The binder covered a helical surface of an HTH MarR-type domain-containing protein from Pasteurellaceae, where hydrophobic and polar side chains lay between charged ends.

Target sequence: MNNQNPPQYLIWQLKNLTLNLNKALDQRLQQEGLTLSQARVMLLLFAENGQSQSRLLKQLQIESSSMTKIIDLLERKHLVIRKDNPRDARRKNIFLTKQGQHKEAFIRQLLQQFEADWLSPLSSAEIRQLQDLLQKIQPEPN

The starting design, a minibinder of 66 residues: MLTTEFNFPGFRVRVEMFGPDGELEAKLTISPTDEPGDFTPEEMRQYAREAFNFTYREFVRRYLRR

The predicted pose of the binder on its target:
């Protein structure tokens, strides 16, 4: 009948919004042959190519086994390669291939179009206000 | 009207689509940028084609599927 679990606390509202957005975005990324997790790794590499797997892990805060699987899939798609770290041969650094680099433009455009659709009920001033409010409520780091 | 812009190393592709009353008009512009790049003309054409296809899918999703 009714939703008996009222979402009066903002933490639950934000959690539910994030889950819904991730699901919708993952569905859209399928048009580019990617999952959201794969696109998130690629976005980090677009910002800083050649990162170690451990550095990527820290930024995404996911399980180590999940990261290995994501990298394996990206490598199978010829979007990334693993190279030995010249300072520590036991570690691998992850590099975009040329094909992976070409995906940047499409991923960024898809994200832009998705966000424009999602935020279309808001004015530009409301969007700026939302950004400011989200910044103000960021929890303190450890 | 739908406008997209794809920035690749060394060049940019801009796609503009407009489709009144069952006609589709599209303009595709390829421009050099100051950023270094090593794409061949064949690769540039391929990426421009992919940019067009992306923009067409978005246009259909936004304007032709009611």
């Amino acid at each position: 009948m009714n939703n008996q679990n009222p979402p009066q606390y903002l933490i639950w509202q934000l959690k539910n919004l994030t889950l819904n957005l991730n699901k919708a975005l993952d569905q859209r990324l399928q048009q580019e042959g990617l999952t959201l997790s794969q696109a998130r790794v690629m976005l980090l590499l677009f910002a800083e190519n050649g990162q170690s797997q451990s550095r990527l892990l820290k930024q995404l805060q996911i399980e180590s086994s999940s990261m290995t699987k994501i990298i394996d899939l990206l490598e199978r798609k010829h979007l990334v390669i693993r190279k030995d770290n010249p300072r520590d041969a036991r570690r691998k650094n992850i590099f975009l291939t040329k094909q992976g680099q070409h995906k940047e433009a499409f991923i960024r455009q898809l994200l832009q179009q998705f966000e424009a659709d999602w935020l279309s009920p808001l004015s530009s001033a409301e969007i700026r206000q939302l950004q400011d409010l989200l910044q103000k409520i960021q929890p303190e780091p450890n | 009207m739908l406008t997209t812009e794809f920035n690749f190393p060394g060049f940019r592709v801009r796609v503009e689509m407009f489709g009144p009353d069952g006609e589709l008009e599209a303009k595709l512009t390829i421009s050099p940028t100051d950023e270094p790049g090593d794409f061949t003309p064949e690769e540039m054409r391929q990426y421009a084609r992919e940019a067009f296809n992306f923009t067409y899918r978005e246009f259909v999703r936004r304007y032709l599927r009611r």

On the target, Lys98 and His102 marked one end of the site; Ala105, Phe106, Gln109 and Leu110 the middle; and Arg28, Glu32, Gln113 and Asp117 the other end. The binder met them with a strand, a loop and a helix. Every structure and outcome here was computed, and none was measured. Each step mutated the running best binder and was compared with it.

The first step, Phe39Asp, replaced a loop ring that lay against the target's Lys98. It brought a large predicted gain and became the running best. The aspartate formed a salt bridge with Lys98 and a hydrogen bond with the target's His102, suggesting that this end preferred charge pairing to hydrophobic contact.

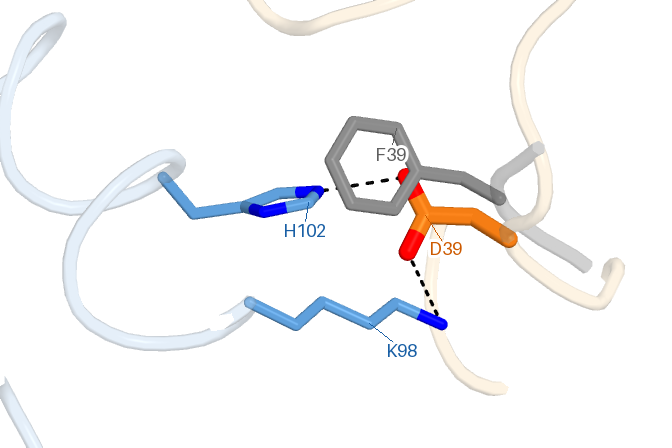
Phe39Asp, with the old side chain gray, the new one orange and the target's Lys98 and His102 blue. Only one of the repeated predictions is pictured each time, with dashes for its possible hydrogen bonds; a bond that most other predictions lack is treated as absent in the text.

Phe6Leu and Phe54Leu changed strand and helix residues that both touched the target's Phe106 and Gln109, with Phe6 also meeting its Ala105 and Phe54 its Leu110. Computed binding went down sharply. Leu6 kept its partners, but Leu54 traded Gln109 and Leu110 for the target's Glu32, and the binder's Glu5 and Arg62 lost hydrogen bonds. The smaller side chains probably filled the middle less well.

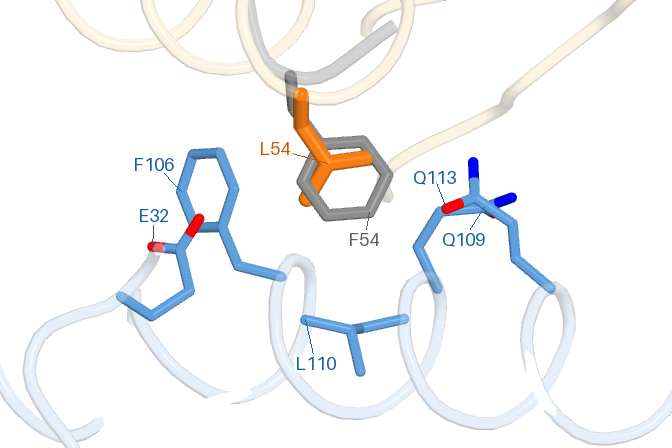
Phe54Leu with the target's Glu32, Phe106, Gln109, Leu110 and Gln113.

Phe6Trp came with Ala51Val, at a helix position that only grazed the target's Phe106. The predicted loss was large, and the binder could not be placed reliably. Enlarging both residues may have crowded the interface, though no contacts were available to show it.

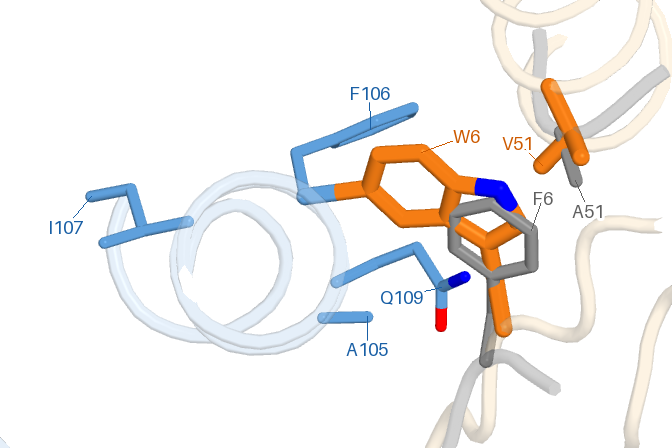
Phe6Trp and Ala51Val with the target's Ala105, Phe106, Ile107 and Gln109.

Asp39Leu altered the loop's partner for the target's Lys98 and His102, while Tyr47Ser removed a helix ring resting on that histidine. A predicted loss followed. Both replacements made only faint contact, and the binder's Asp38 lost its bridge to Lys98. A new hydrogen bond from its Glu50 to His102 apparently could not compensate.

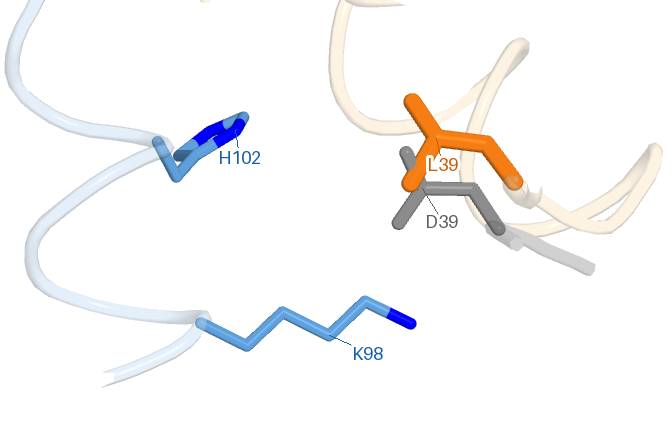
Asp39Leu with the target's Lys98 and His102.

Asn7Thr, at a strand position brushing the target's Ala105, accompanied Arg61Tyr. This helix arginine lay against the target's like-charged Arg28 and paired with its Asp117. Computed binding went down. Thr7 remained marginal and Tyr61 scarcely reached Arg28, so the missing salt bridge and packing were the likelier causes.

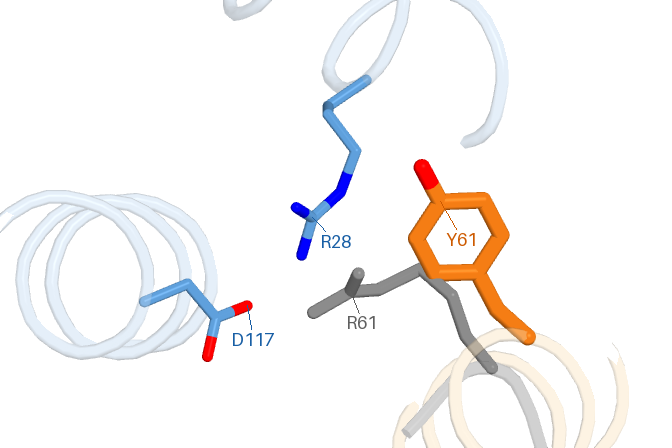
Arg61Tyr with the target's Arg28 and Asp117.

Arg61Tyr was then combined with Arg62Asp, whose arginine hydrogen-bonded to the target's Gln113. This too was a predicted loss. Tyr61 again made little contact and Asp62 found no lasting partner, plausibly because a short acid was ill suited to the neighborhood of the target's Asp117.

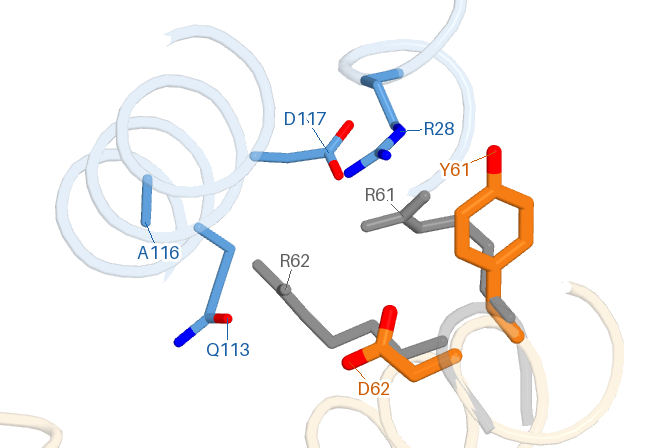
Arg61Tyr and Arg62Asp with the target's Arg28, Gln113, Ala116 and Asp117.

Glu50Lys and Glu58Gln replaced helix acids, the former touching the target's Phe106, the latter bridging to its Arg28 and touching its Gln113. Computed binding went up, and both mutations were carried forward. Lys50 still lay on Phe106, while Gln58 hydrogen-bonded to the target's Arg28 and Asp117, although the binder's Arg61 lost its salt bridge. An amide can donate and accept hydrogen bonds, which may suit a spot between opposite charges, but neither mutation was tested alone.

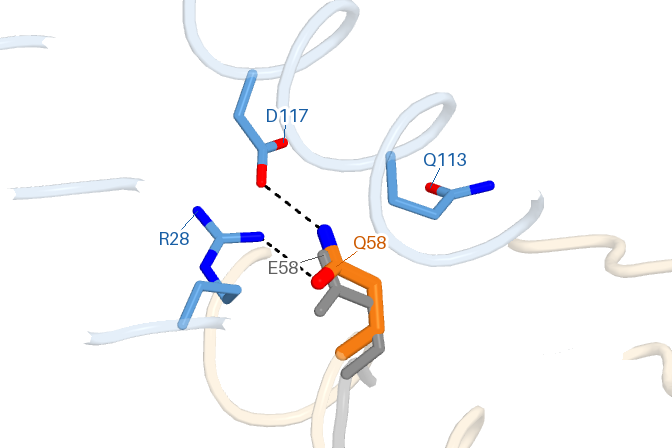
Glu58Gln with the target's Arg28, Gln113 and Asp117.

Glu43Tyr exchanged a helix residue salt-bridged to the target's Lys98. The result was a large predicted loss. The tyrosine lay against Lys98 and the target's His102, and the binder's Asp39 lost its hold on both. The ring seemingly displaced a neighbor as well as removing a charge pair.

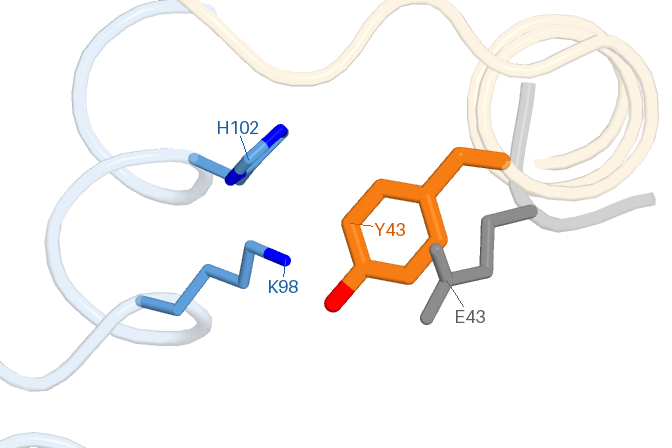
Glu43Tyr with the target's Lys98 and His102.

On the strand, Thr4Phe enlarged a residue touching the target's Gln109. Computed binding went down. The ring additionally reached the target's Gln113, but the binder's Gln58 lost contact with that residue and with the target's Asp117, suggesting competition for space.

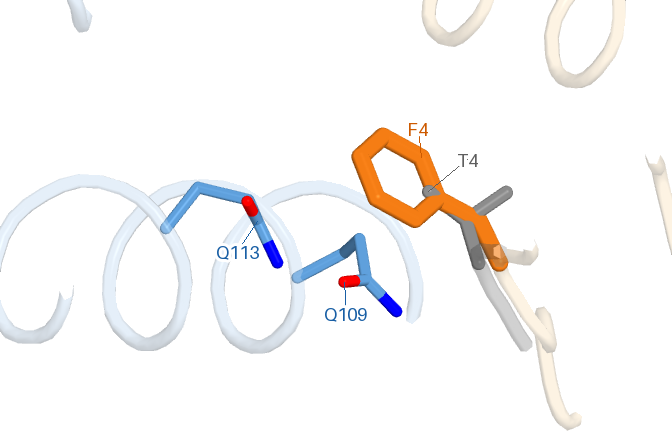
Thr4Phe with the target's Gln109 and Gln113.

Thr4Asn put an amide at the same contact and gave a predicted loss. Asn4 still met the target's Gln109, but the binder's Gln58 switched its hydrogen bond from the target's Asp117 to Gln113, and the binder's Arg62 lost its bond to Gln113. This rearranged network was perhaps less favorable.

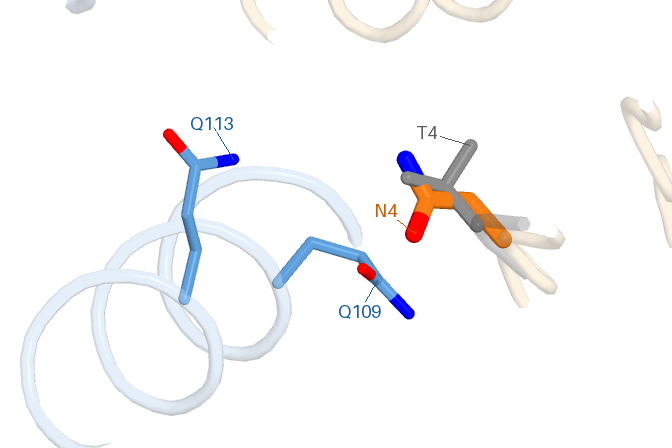
Thr4Asn with the target's Gln109 and Gln113.

Asp38Ser and Arg61Lys changed a loop acid paired with the target's Lys98 and the arginine lying against its Arg28. Together they produced a predicted loss. Ser38 offered only a backbone hydrogen bond, Lys61 kept the like charge near Arg28 without the packing, and the binder's Gln58 let go of the target's Asp117. Either mutation could have been responsible.

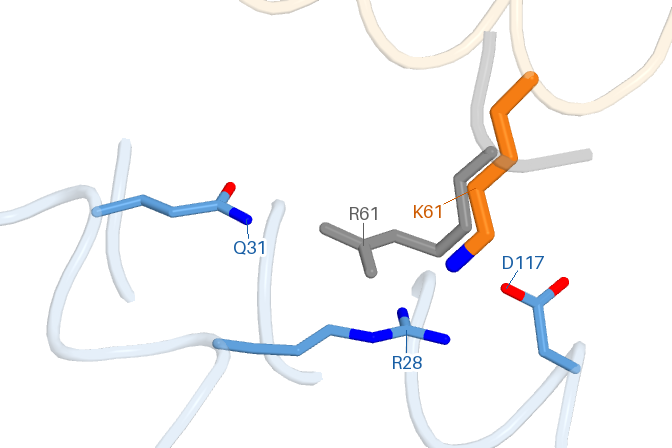
Arg61Lys with the target's Arg28, Gln31 and Asp117.

Thr4Asp, beside the target's Gln109, was paired with Phe8Trp, whose strand ring contacted the target's His102, Ala105 and Phe106. Computed binding went down steeply. Asp4 hydrogen-bonded to the target's Gln109 and Gln113, and Trp8 to the His102 backbone. However, the binder's Glu5, Pro9 and Gln58 all lost interactions, so the new bonds may have come at the price of a shifted strand.

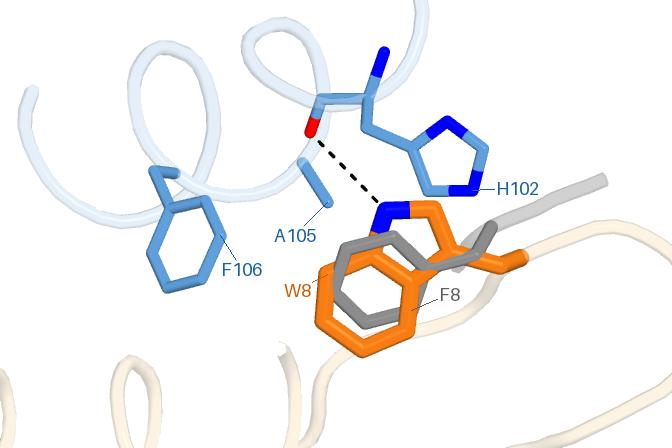
Phe8Trp with the target's His102, Ala105 and Phe106.

Thr4Leu revisited the contact with the target's Gln109, alongside Glu23Arg in a loop with no persistent target contact. The pair yielded a predicted gain and entered the running best. Leu4 touched the target's Gln109 and Gln113 without the disruption seen with phenylalanine, while Arg23 stayed uninvolved. Leucine's fit was the likelier explanation, though it was not isolated.

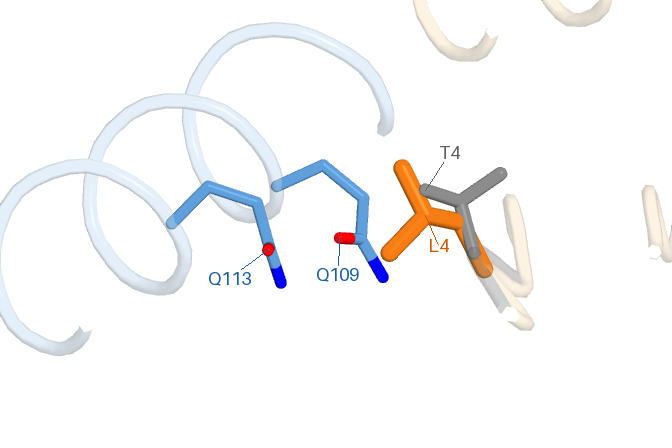
Thr4Leu with the target's Gln109 and Gln113.

Glu5Tyr and Asp38Pro altered residues whose backbones hydrogen-bonded to the target's Gln109 and Lys98, respectively; Asp38 also paired with that lysine's charge. There was a large predicted loss, with no dependable binding arrangement. Proline removes the charge and constrains the backbone, which could have upset the loop, but the cause remained uncertain.

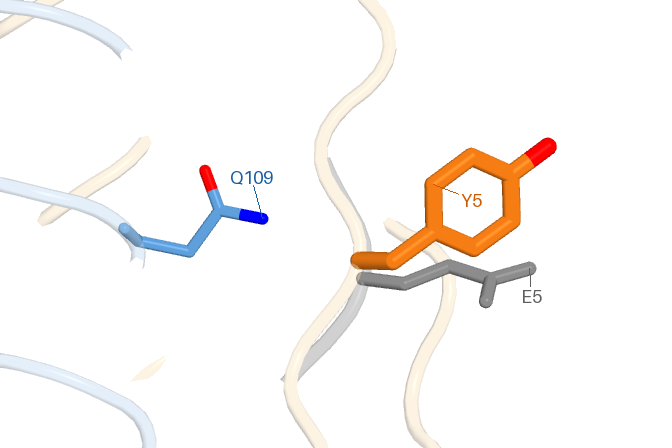
Glu5Tyr, overlaid on the earlier design's pose, with the target's Gln109.

Gln58Phe and Arg61Gln replaced the helix residues contacting the target's Gln113 and Asp117, and its Arg28, respectively. Computed binding went down. Phe58 touched Gln113 but could not hydrogen-bond to Asp117, and Gln61 made no sustained contact. Removing the like charge near Arg28 apparently did not repay these losses.

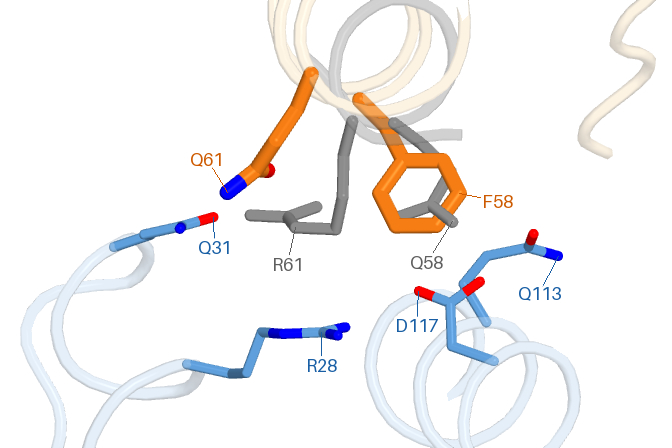
Gln58Phe and Arg61Gln with the target's Arg28, Gln31, Gln113 and Asp117.

Phe6Leu returned with Phe54Tyr, again changing rings that rested on the target's Phe106 and Gln109. The predicted loss was large. Tyr54 reached the target's Glu32 and hydrogen-bonded to its Leu110 backbone, but the binder's Leu6 and Glu5 lost Gln109 and its Leu4 lost the target's Gln113. As in the earlier Leu6 variant, the strand seemed to have loosened.

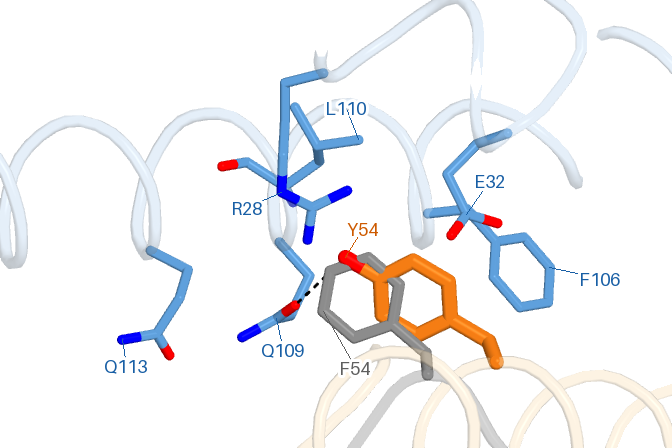
Phe54Tyr with the target's Arg28, Glu32, Phe106, Gln109, Leu110 and Gln113.

Glu5Asp shortened the residue whose backbone held the target's Gln109, and Arg62Phe replaced a partner of its Gln113 and Asp117. Computed binding went down markedly. Asp5 kept the backbone bond, whereas Phe62 merely leaned on Asp117 and the binder's Gln58 lost its bond there. A ring was probably a poor partner for that carboxylate.

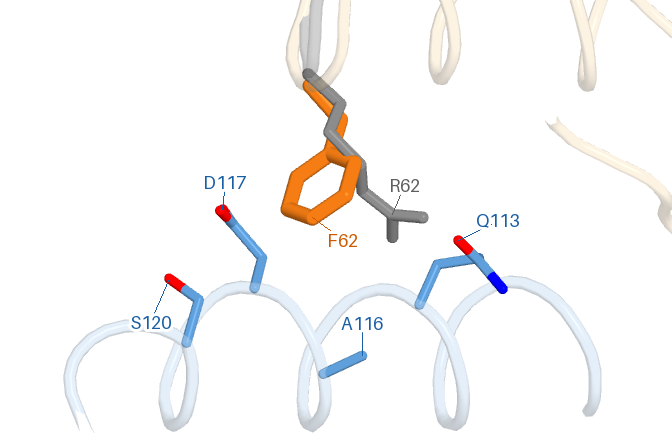
Arg62Phe with the target's Gln113, Ala116, Asp117 and Ser120.

Glu43Gly removed a bridge to the target's Lys98, while Phe54Trp enlarged the ring on its Phe106, Gln109 and Leu110. A large predicted loss resulted. Gly43 had no stable contact; Trp54 added the target's Gln113, but the binder's Gln58 and Arg61 lost interactions. The missing acid, crowding by tryptophan or both could explain it.

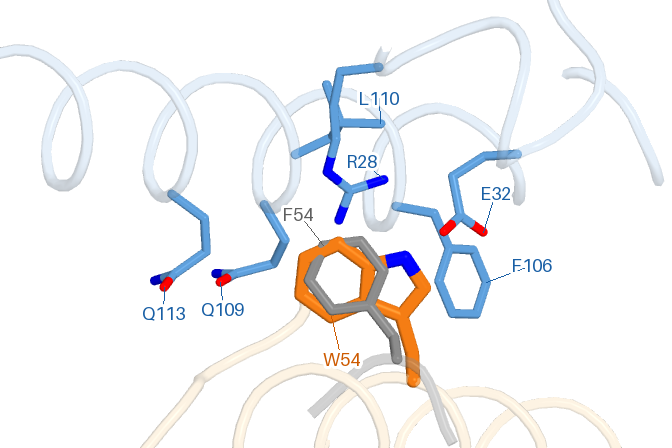
Phe54Trp with the target's Arg28, Glu32, Phe106, Gln109, Leu110 and Gln113.

Phe8Leu and Phe54Ile made aliphatic the rings covering the target's His102, Ala105 and Phe106, and its Phe106, Gln109 and Leu110, respectively. Computed binding went far down, and no credible complex emerged. Too little packing around Phe106 was a plausible cause, though contacts could not confirm it.

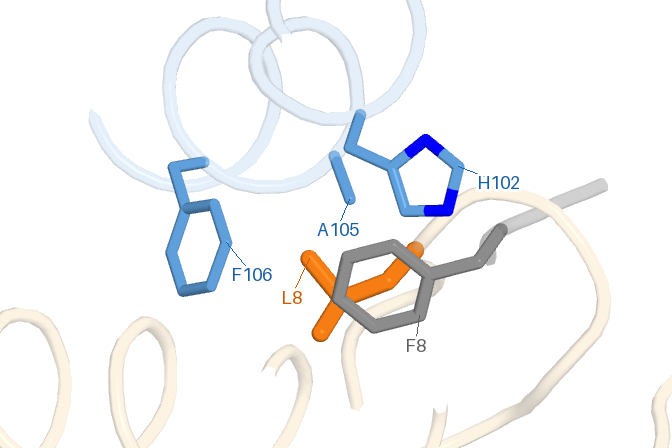
Phe8Leu, overlaid on the earlier design's pose, with the target's His102, Ala105 and Phe106.

The best design overall carried Thr4Leu, Glu23Arg, Phe39Asp, Glu50Lys and Glu58Gln. It had a confidently modelled interface and a large predicted gain over the start.

Final sequence: MLTLEFNFPGFRVRVEMFGPDGRLEAKLTISPTDEPGDDTPEEMRQYARKAFNFTYRQFVRRYLRR

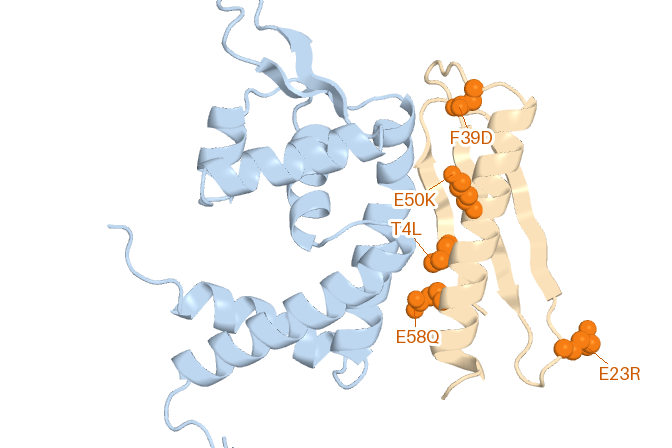
The final complex, with the target pale blue, the binder pale orange and side chains that differ from the start as orange spheres.

The predictions favored acids at binder positions 38, 39 and 43, around the target's Lys98 and His102, with Tyr47 nearby; single mutations supported this at 39 and 43. Around the target's Phe106 they favored phenylalanines at binder positions 6, 8 and 54. Every variant changing these rings suffered a large predicted loss, although each carried a second mutation.

Beside the target's Gln109 and Gln113, the predictions favored leucine at binder position 4 and an intact backbone hydrogen bond from position 5. Toward the target's Arg28 and Asp117, they favored glutamine at binder position 58, introduced together with Lys50, and arginines at 61 and 62. They disfavored resizing the central rings, replacing charged partners with aromatic ones, and adding contacts that cost neighboring residues their own.